Designing a minibinder against a Variovorax monooxygenase family protein

A histidine on one of the target's helices sits amid this site, with a glutamate and a methionine close by. The target is an antibiotic biosynthesis monooxygenase family protein from Variovorax, possibly a single domain of it, and the binder is a helical protein of 93 residues. All structures and binding outcomes here are predicted from modelled interfaces, not measured.

Target sequence: MIVEVAEFRVKAEDHAEFGKALATGVEKFLSRSRGYRSHRILGGIESLGRYLLVVQWESVEDHMHGFRGGPTFADWRAIISPFFVQPPKMEHFAISDES

Starting binder: LRPLTMADFKRVLRYAREFAAQGGEGPSPRATLERLLAFMRRRGAPLLARLFRRWLEEEFDDPLEYFRQFWAVARYQAAREAAARRSGRPPHR

A model of the two together, with the target as the first chain:
């Protein structure tokens, strides 16, 4: 089990529209990838146009090869990347307070 | 060259964990990548090293940033494996 946290920056005026696009991309592509376990989408309150996508994966291989190197990654990026004002920032985390 | 399969990726990650356990990291992501690939060639996996390099360059807009993240995960996994051996606990699951 590993956690991915991706930060997205979009125009403040696109905050609501991007939230919907991100949810659509998760529903259509991300959540159907092998090893996907769960997700949360966090919209910024102080910083409109800021989003965090938190995803739990069964393994790092499922995320880094299966999804990021897989056949639907381009389709996923096509939904969300038109909004980006800068490249997304992504890192992996271990859950420190349960295991 | 054929695509890098999940099985190939797992093999590269295993080499990366072994290399990380030996303190193999370089001063930059690029240097670390080149050292890992050289390590894999010395271990008899020159084709796998070529597949991994090409996959990075073809699949990602920023191959070195992807590799930085890959390497950080390999280091983390190597440290967990070492801790598990010291505790006598079975390796991961």
């Amino acid at each position: 089990m590993i956690v991915e946290v991706a930060e997205f920056r979009v125009k403040a005026e696109d905050h609501a529209e991007f939230g919907k696009a991100l949810a659509t991309g998760v529903e259509k592509f991300l959540s159907r990838s092998r090893g996907y376990r769960s997700h949360r989408i966090l919209g910024g309150i102080e910083s409109l146009g800021r989003y965090l996508l938190v995803v739990q994966w069964e393994s790092v291989e499922d995320h880094m090869h299966g999804f990021r190197g897989g056949p639907t990654f381009a389709d996923w990026r096509a939904i969300i990347s038109p909004f980006f004002v800068q490249p997304p920032k992504m890192e992996h985390f271990a859950i420190s307070d349960e295991s | 060259l054929r695509p890098l399969t999940m099985a190939d990726f797992k093999r590269v990650l295993r080499y990366a964990r072994e290399f990380a356990a030996q303190g193999g990291e370089g001063p930059s992501p690029r240097a670390t990548l080149e050292r890992l690939l050289a390590f894999m060639r010395r271990r008899g996996a020159p084709l796998l090293a070529r597949l991994f390099r090409r996959w990075l360059e073809e699949e990602f807009d920023d191959p070195l940033e992807y590799f930085r993240q890959f390497w950080a995960v390999a280091r983390y996994q190597a440290a967990r494996e070492a801790a598990a051996r010291r505790s006598g606990r079975p390796p991961h699951r």

Each round makes substitutions in the binder's parent sequence, the best design so far, and is judged against it.

1. Leu4, in a binder loop, hydrogen-bonds through its backbone to the target's His65, and Leu13, in helix 1, rests against the target's Glu61. What do Leu4→Phe and Leu13→Lys do together? Result: Predicted affinity decreases sharply, and no reliable complex emerges. Lysine might seem to suit a glutamate neighbour, but this pair fails to improve the design, and either substitution could be responsible.

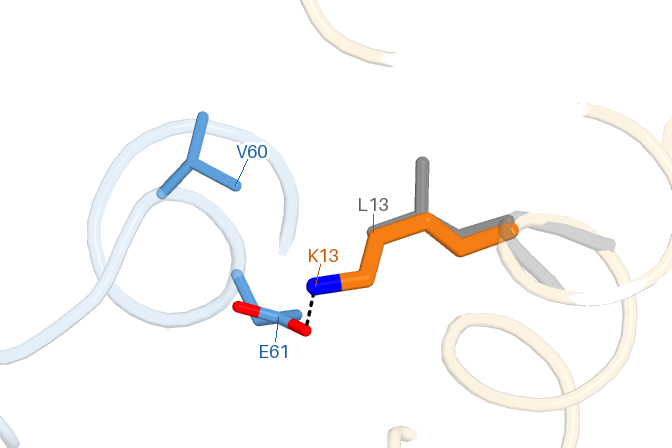
Leu13→Lys near the target's Val60 and Glu61, with the old side chain gray, the new one orange and target residues blue. Each close-up shows one of several predicted models, with close polar atoms joined by dashes; the text follows the consensus of the predictions, so the two can differ.

2. Binder Lys10, in helix 1, also lies against the target's Glu61. What if Lys10→Ser accompanies Leu4→His at the backbone link to the target's His65? Result: The pair is predicted to improve binding and becomes the parent sequence. His4 keeps the link, Ser10 hydrogen-bonds to Glu61, and binder Phe9 gains the target's Met64, while Met6 leaves His65 and Leu13 loosens from Glu61. The new hydrogen bond may explain the gain, though neither substitution is tested alone.

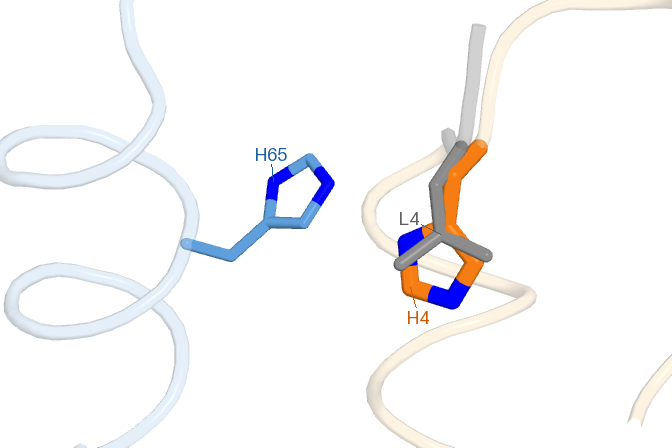
Leu4→His beside the target's His65.

3. Binder Glu59, in helix 3, grazes the target's Gly69, and binder Arg68, in helix 4, grazes its Glu91. How do Glu59→Ser and Arg68→Lys fare? Result: Predicted affinity is essentially unchanged, so the parent sequence stays. Neither new residue keeps a lasting target contact, suggesting that the old ones contribute little.

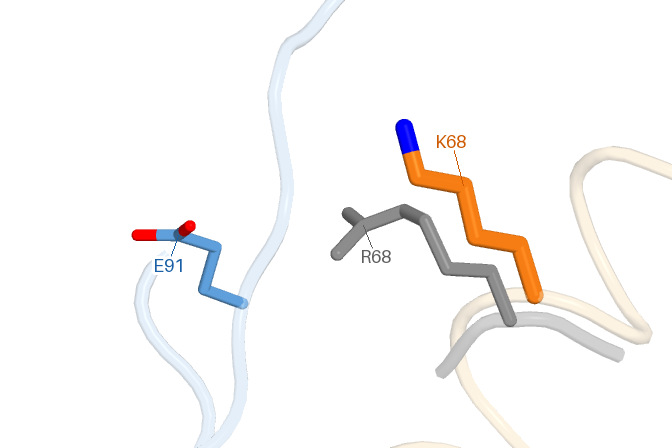
Arg68→Lys near the target's Glu91.

4. Binder Val73, in helix 4, nestles against the target's Ile2, Val60 and His92. What follows from Val73→Ala? Result: By the model, the variant is far less likely to bind, and its placement is uncertain. Alanine is probably too small to fill this largely nonpolar patch.

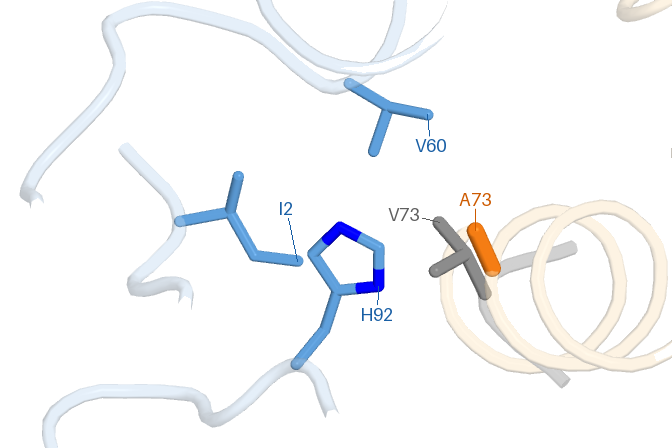
Val73→Ala with the target's Ile2, Val60 and His92.

5. Binder Leu13 now only brushes the target's Val60 and Glu61, while Gln69, in helix 4, hydrogen-bonds to the target's Arg68 and Met90 backbone. What about Leu13→Phe with Gln69→Asn? Result: Predicted affinity decreases. Phe13 settles on Val60, and Asn69 keeps the Met90 bond but loses the Arg68 one. The shorter amide may be unable to bridge both, although Phe13 could share the blame.

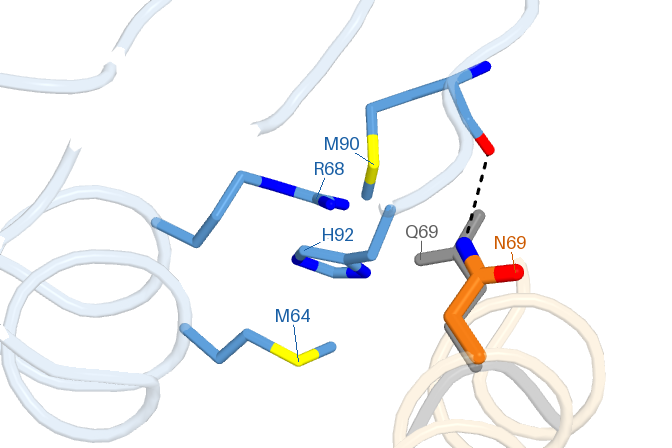
Gln69→Asn with the target's Met64, Arg68, Met90 and His92.

6. Binder Leu13 and Glu59 both meet the target only lightly. What happens with Leu13→Gly and Glu59→Pro? Result: The model finds no dependable docking and predicts severely impaired binding. Glycine and proline both tend to destabilize helices, so the damage may be to the binder's own fold.

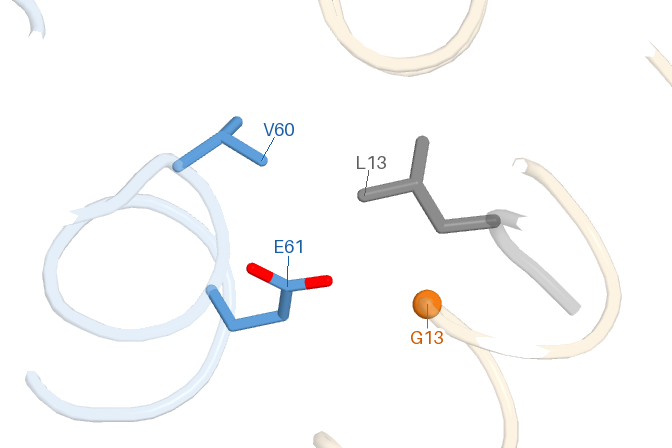
Leu13→Gly near the target's Val60 and Glu61.

7. Binder Tyr15, in helix 1, has no persistent contact with the target. What is the effect of Tyr15→Phe? Result: Predicted affinity holds about level, and the substitution is not kept. Phe15 also stays clear of the target, so the hydroxyl appears dispensable.

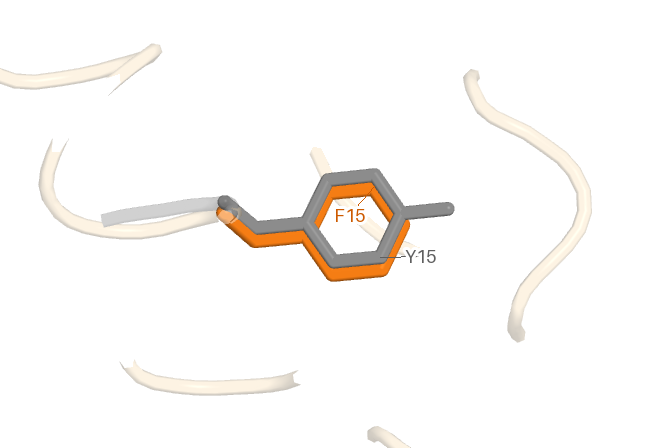
Tyr15→Phe, with no target residue close enough to draw.

8. Binder Phe70, in helix 4, skims the target's Met64. How does Phe70→Leu compare? Result: It is predicted to impair binding. Leu70 sits closer to Met64, and binder Met6 and Leu13 regain their earlier contacts, but Phe9 loses Met64 and Thr5 loses its backbone bond to the target's His65. The ring may help hold those neighbours in place.

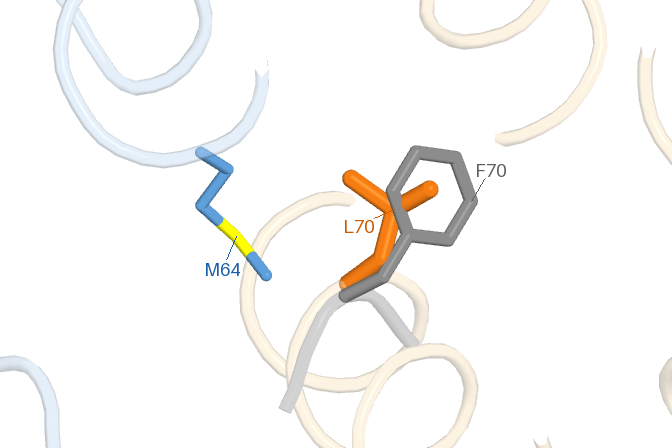
Phe70→Leu beside the target's Met64.

9. In binder helix 1, Met6 leans on the target's Glu61 and Ser10 hydrogen-bonds to it. What do Met6→Asn and Ser10→Met bring? Result: A steep decrease in predicted affinity, with no trustworthy bound arrangement. Asparagine offers less nonpolar surface and methionine lacks serine's hydroxyl, so either could loosen the hold on Glu61.

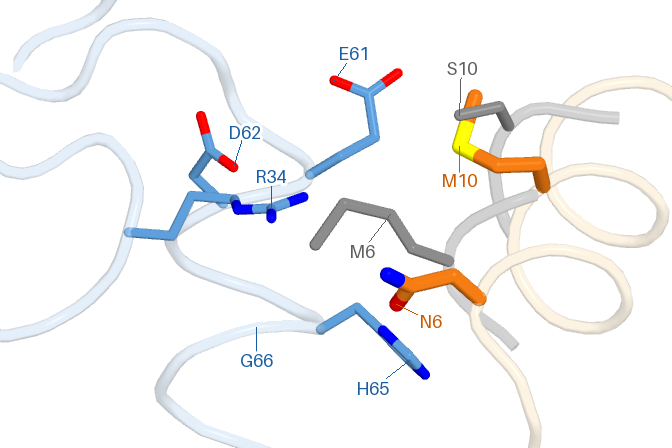
Met6→Asn and Ser10→Met with the target's Arg34, Glu61, Asp62, His65 and Gly66.

10. Binder Thr5, in the loop before helix 1, hydrogen-bonds through its backbone to the target's His65. What does Thr5→Ile do? Result: The model rates binding much less likely and cannot place the binder with confidence. A backbone contact alone does not explain this. Threonine often caps the start of a helix, a job isoleucine's side chain cannot do.

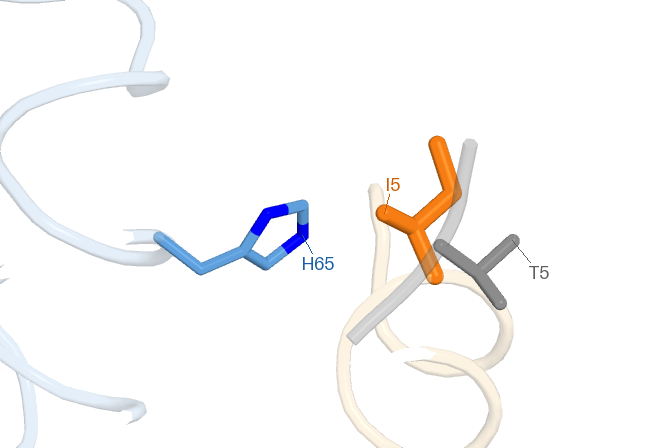
Thr5→Ile beside the target's His65.

11. Binder Trp55, in helix 3, lies against the target's His65. What comes of Trp55→Val? Result: Predicted affinity decreases greatly, and no convincing complex forms. Valine probably lacks the reach and flat face needed to cover the histidine.

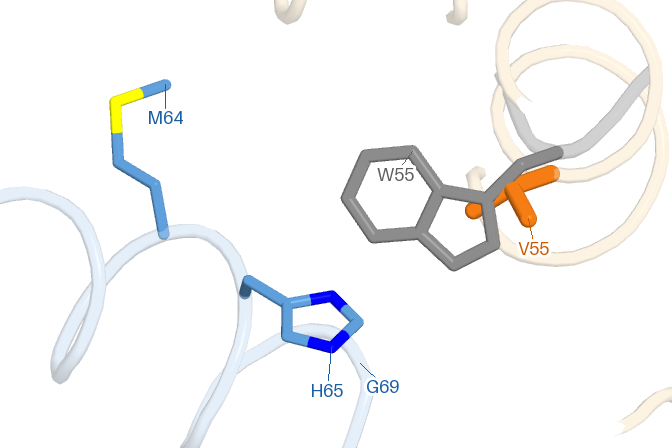
Trp55→Val with the target's Met64, His65 and Gly69.

12. Binder Glu59 still only grazes the target's Gly69. How does Glu59→Lys perform? Result: Predicted affinity increases, and this becomes the parent sequence. Lys59 lies along Gly69 and hydrogen-bonds to its backbone, while binder Met6 regains the target's His65. A long side chain ending in an amine can plausibly reach a backbone carbonyl and donate to it, which glutamate cannot do and serine may be too short for.

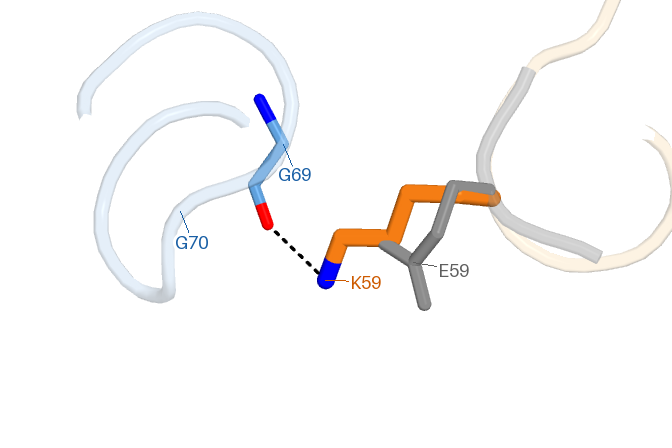
Glu59→Lys near the target's Gly69 and Gly70.

13. Binder Phe9, in helix 1, spans the target's Glu61, Met64 and His65, and Lys59 bonds to the target's Gly69. What of Phe9→Asp with Lys59→Leu? Result: These substitutions are predicted to impair binding heavily, leaving the docking unresolved. Aspartate replaces a ring with a negative charge near Glu61, and leucine's side chain cannot hydrogen-bond. Both may contribute.

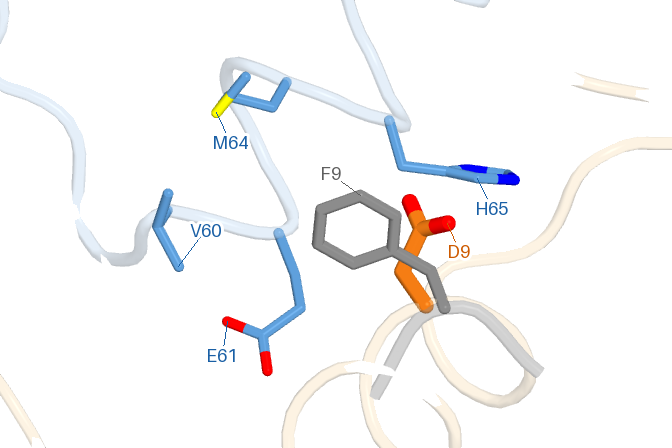
Phe9→Asp, laid onto the parent sequence's pose, with the target's Val60, Glu61, Met64 and His65.

14. Binder Lys59 holds the target's Gly69, and binder Gln69 links the target's Arg68 and Met90. Where do Lys59→Asp and Gln69→Lys lead? Result: Binding is far less likely, by the model. Asp59 trades Gly69 for a backbone hydrogen bond with Arg68, and Lys69 keeps Met90 but loses Arg68, whose charge may repel it. Binder Thr5 and Met6 also lose the target's His65, and Phe60 loses Gly69, so the disruption is widespread and cannot be assigned to one substitution.

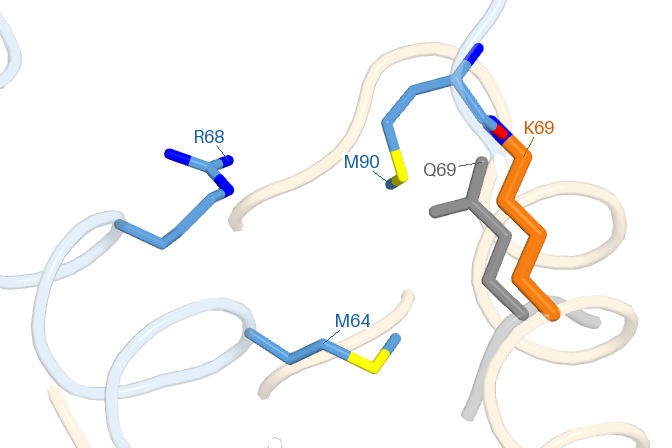
Gln69→Lys with the target's Met64, Arg68 and Met90.

15. Binder Tyr66, in helix 4, hydrogen-bonds to the target's Met64 backbone and presses on Met64 and Arg68, while Phe9 covers the target's Glu61, Met64 and His65. How do Phe9→Asn and Tyr66→Phe turn out? Result: Predicted affinity decreases drastically, without a credible bound structure. Losing the ring at position 9, the hydroxyl at position 66, or both could account for it.

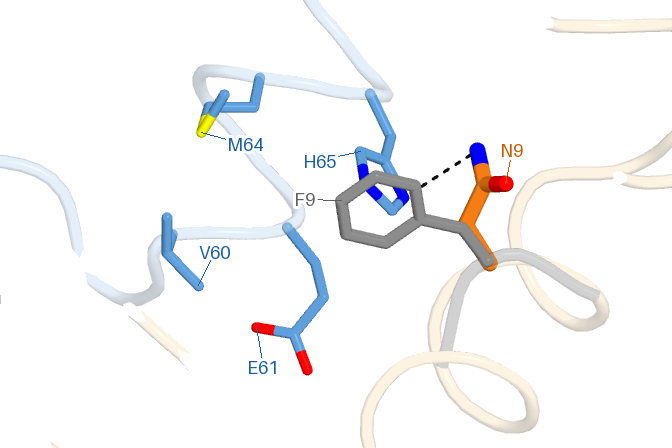
Phe9→Asn with the target's Val60, Glu61, Met64 and His65.

16. Binder His4 meets the target's His65 through its backbone, and Trp55 meets it with its ring. What do His4→Leu and Trp55→Phe yield? Result: The variant is more likely to bind, by the model, and is kept. Leu4 preserves the backbone bond, and Phe55 contacts both His65 and the target's Gly69, though binder Met6 loses His65 and Phe60 loses Gly69. The smaller aromatic ring may fit better, but the restored leucine could also contribute.

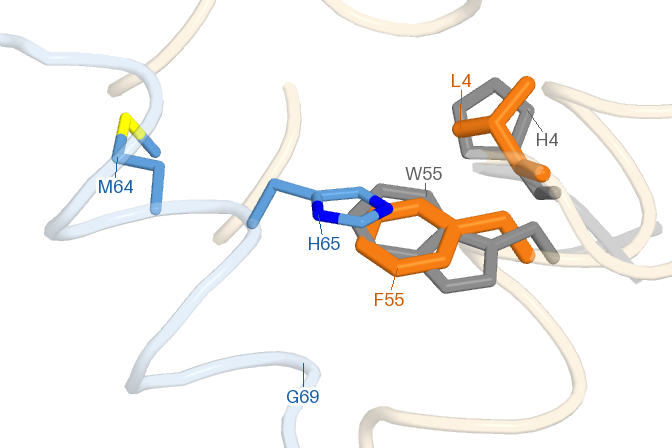
Trp55→Phe and His4→Leu with the target's Met64, His65 and Gly69.

This last variant is the best overall, with a confidently modelled interface and much higher predicted affinity than the starting binder. Its net substitutions are Lys10→Ser, Trp55→Phe and Glu59→Lys.

Final binder: LRPLTMADFSRVLRYAREFAAQGGEGPSPRATLERLLAFMRRRGAPLLARLFRRFLEEKFDDPLEYFRQFWAVARYQAAREAAARRSGRPPHR

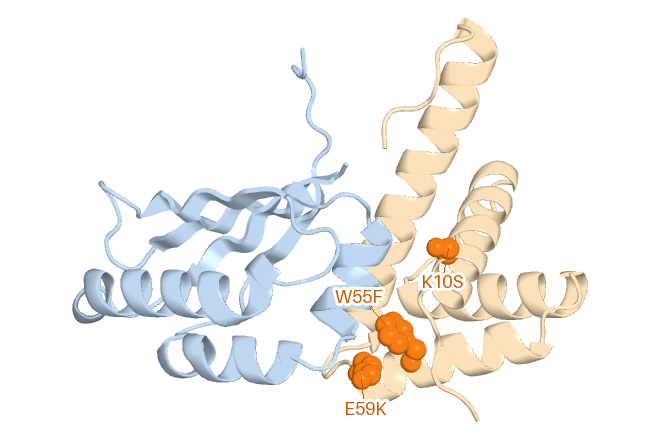
The final complex, with the target pale blue, the binder pale orange and side chains that differ from the start as orange spheres.

The predictions favor a binder that surrounds the target's His65, with backbone hydrogen bonds from Leu4 and Thr5 and aromatic rings at positions 9 and 55. They also favor valine at binder position 73 against the target's Ile2, Val60 and His92, lysine at 59 for the backbone of its Gly69, and phenylalanine over leucine at 70.

With less certainty, since these positions change only in pairs, they favor binder Met6 and Ser10 at the target's Glu61, Tyr66 at its Met64, and Gln69 between its Arg68 and Met90. The predictions argue against small side chains at binder positions 55 and 73, isoleucine at 5 and, more tentatively, polar residues at 9 or glycine and proline within the helices.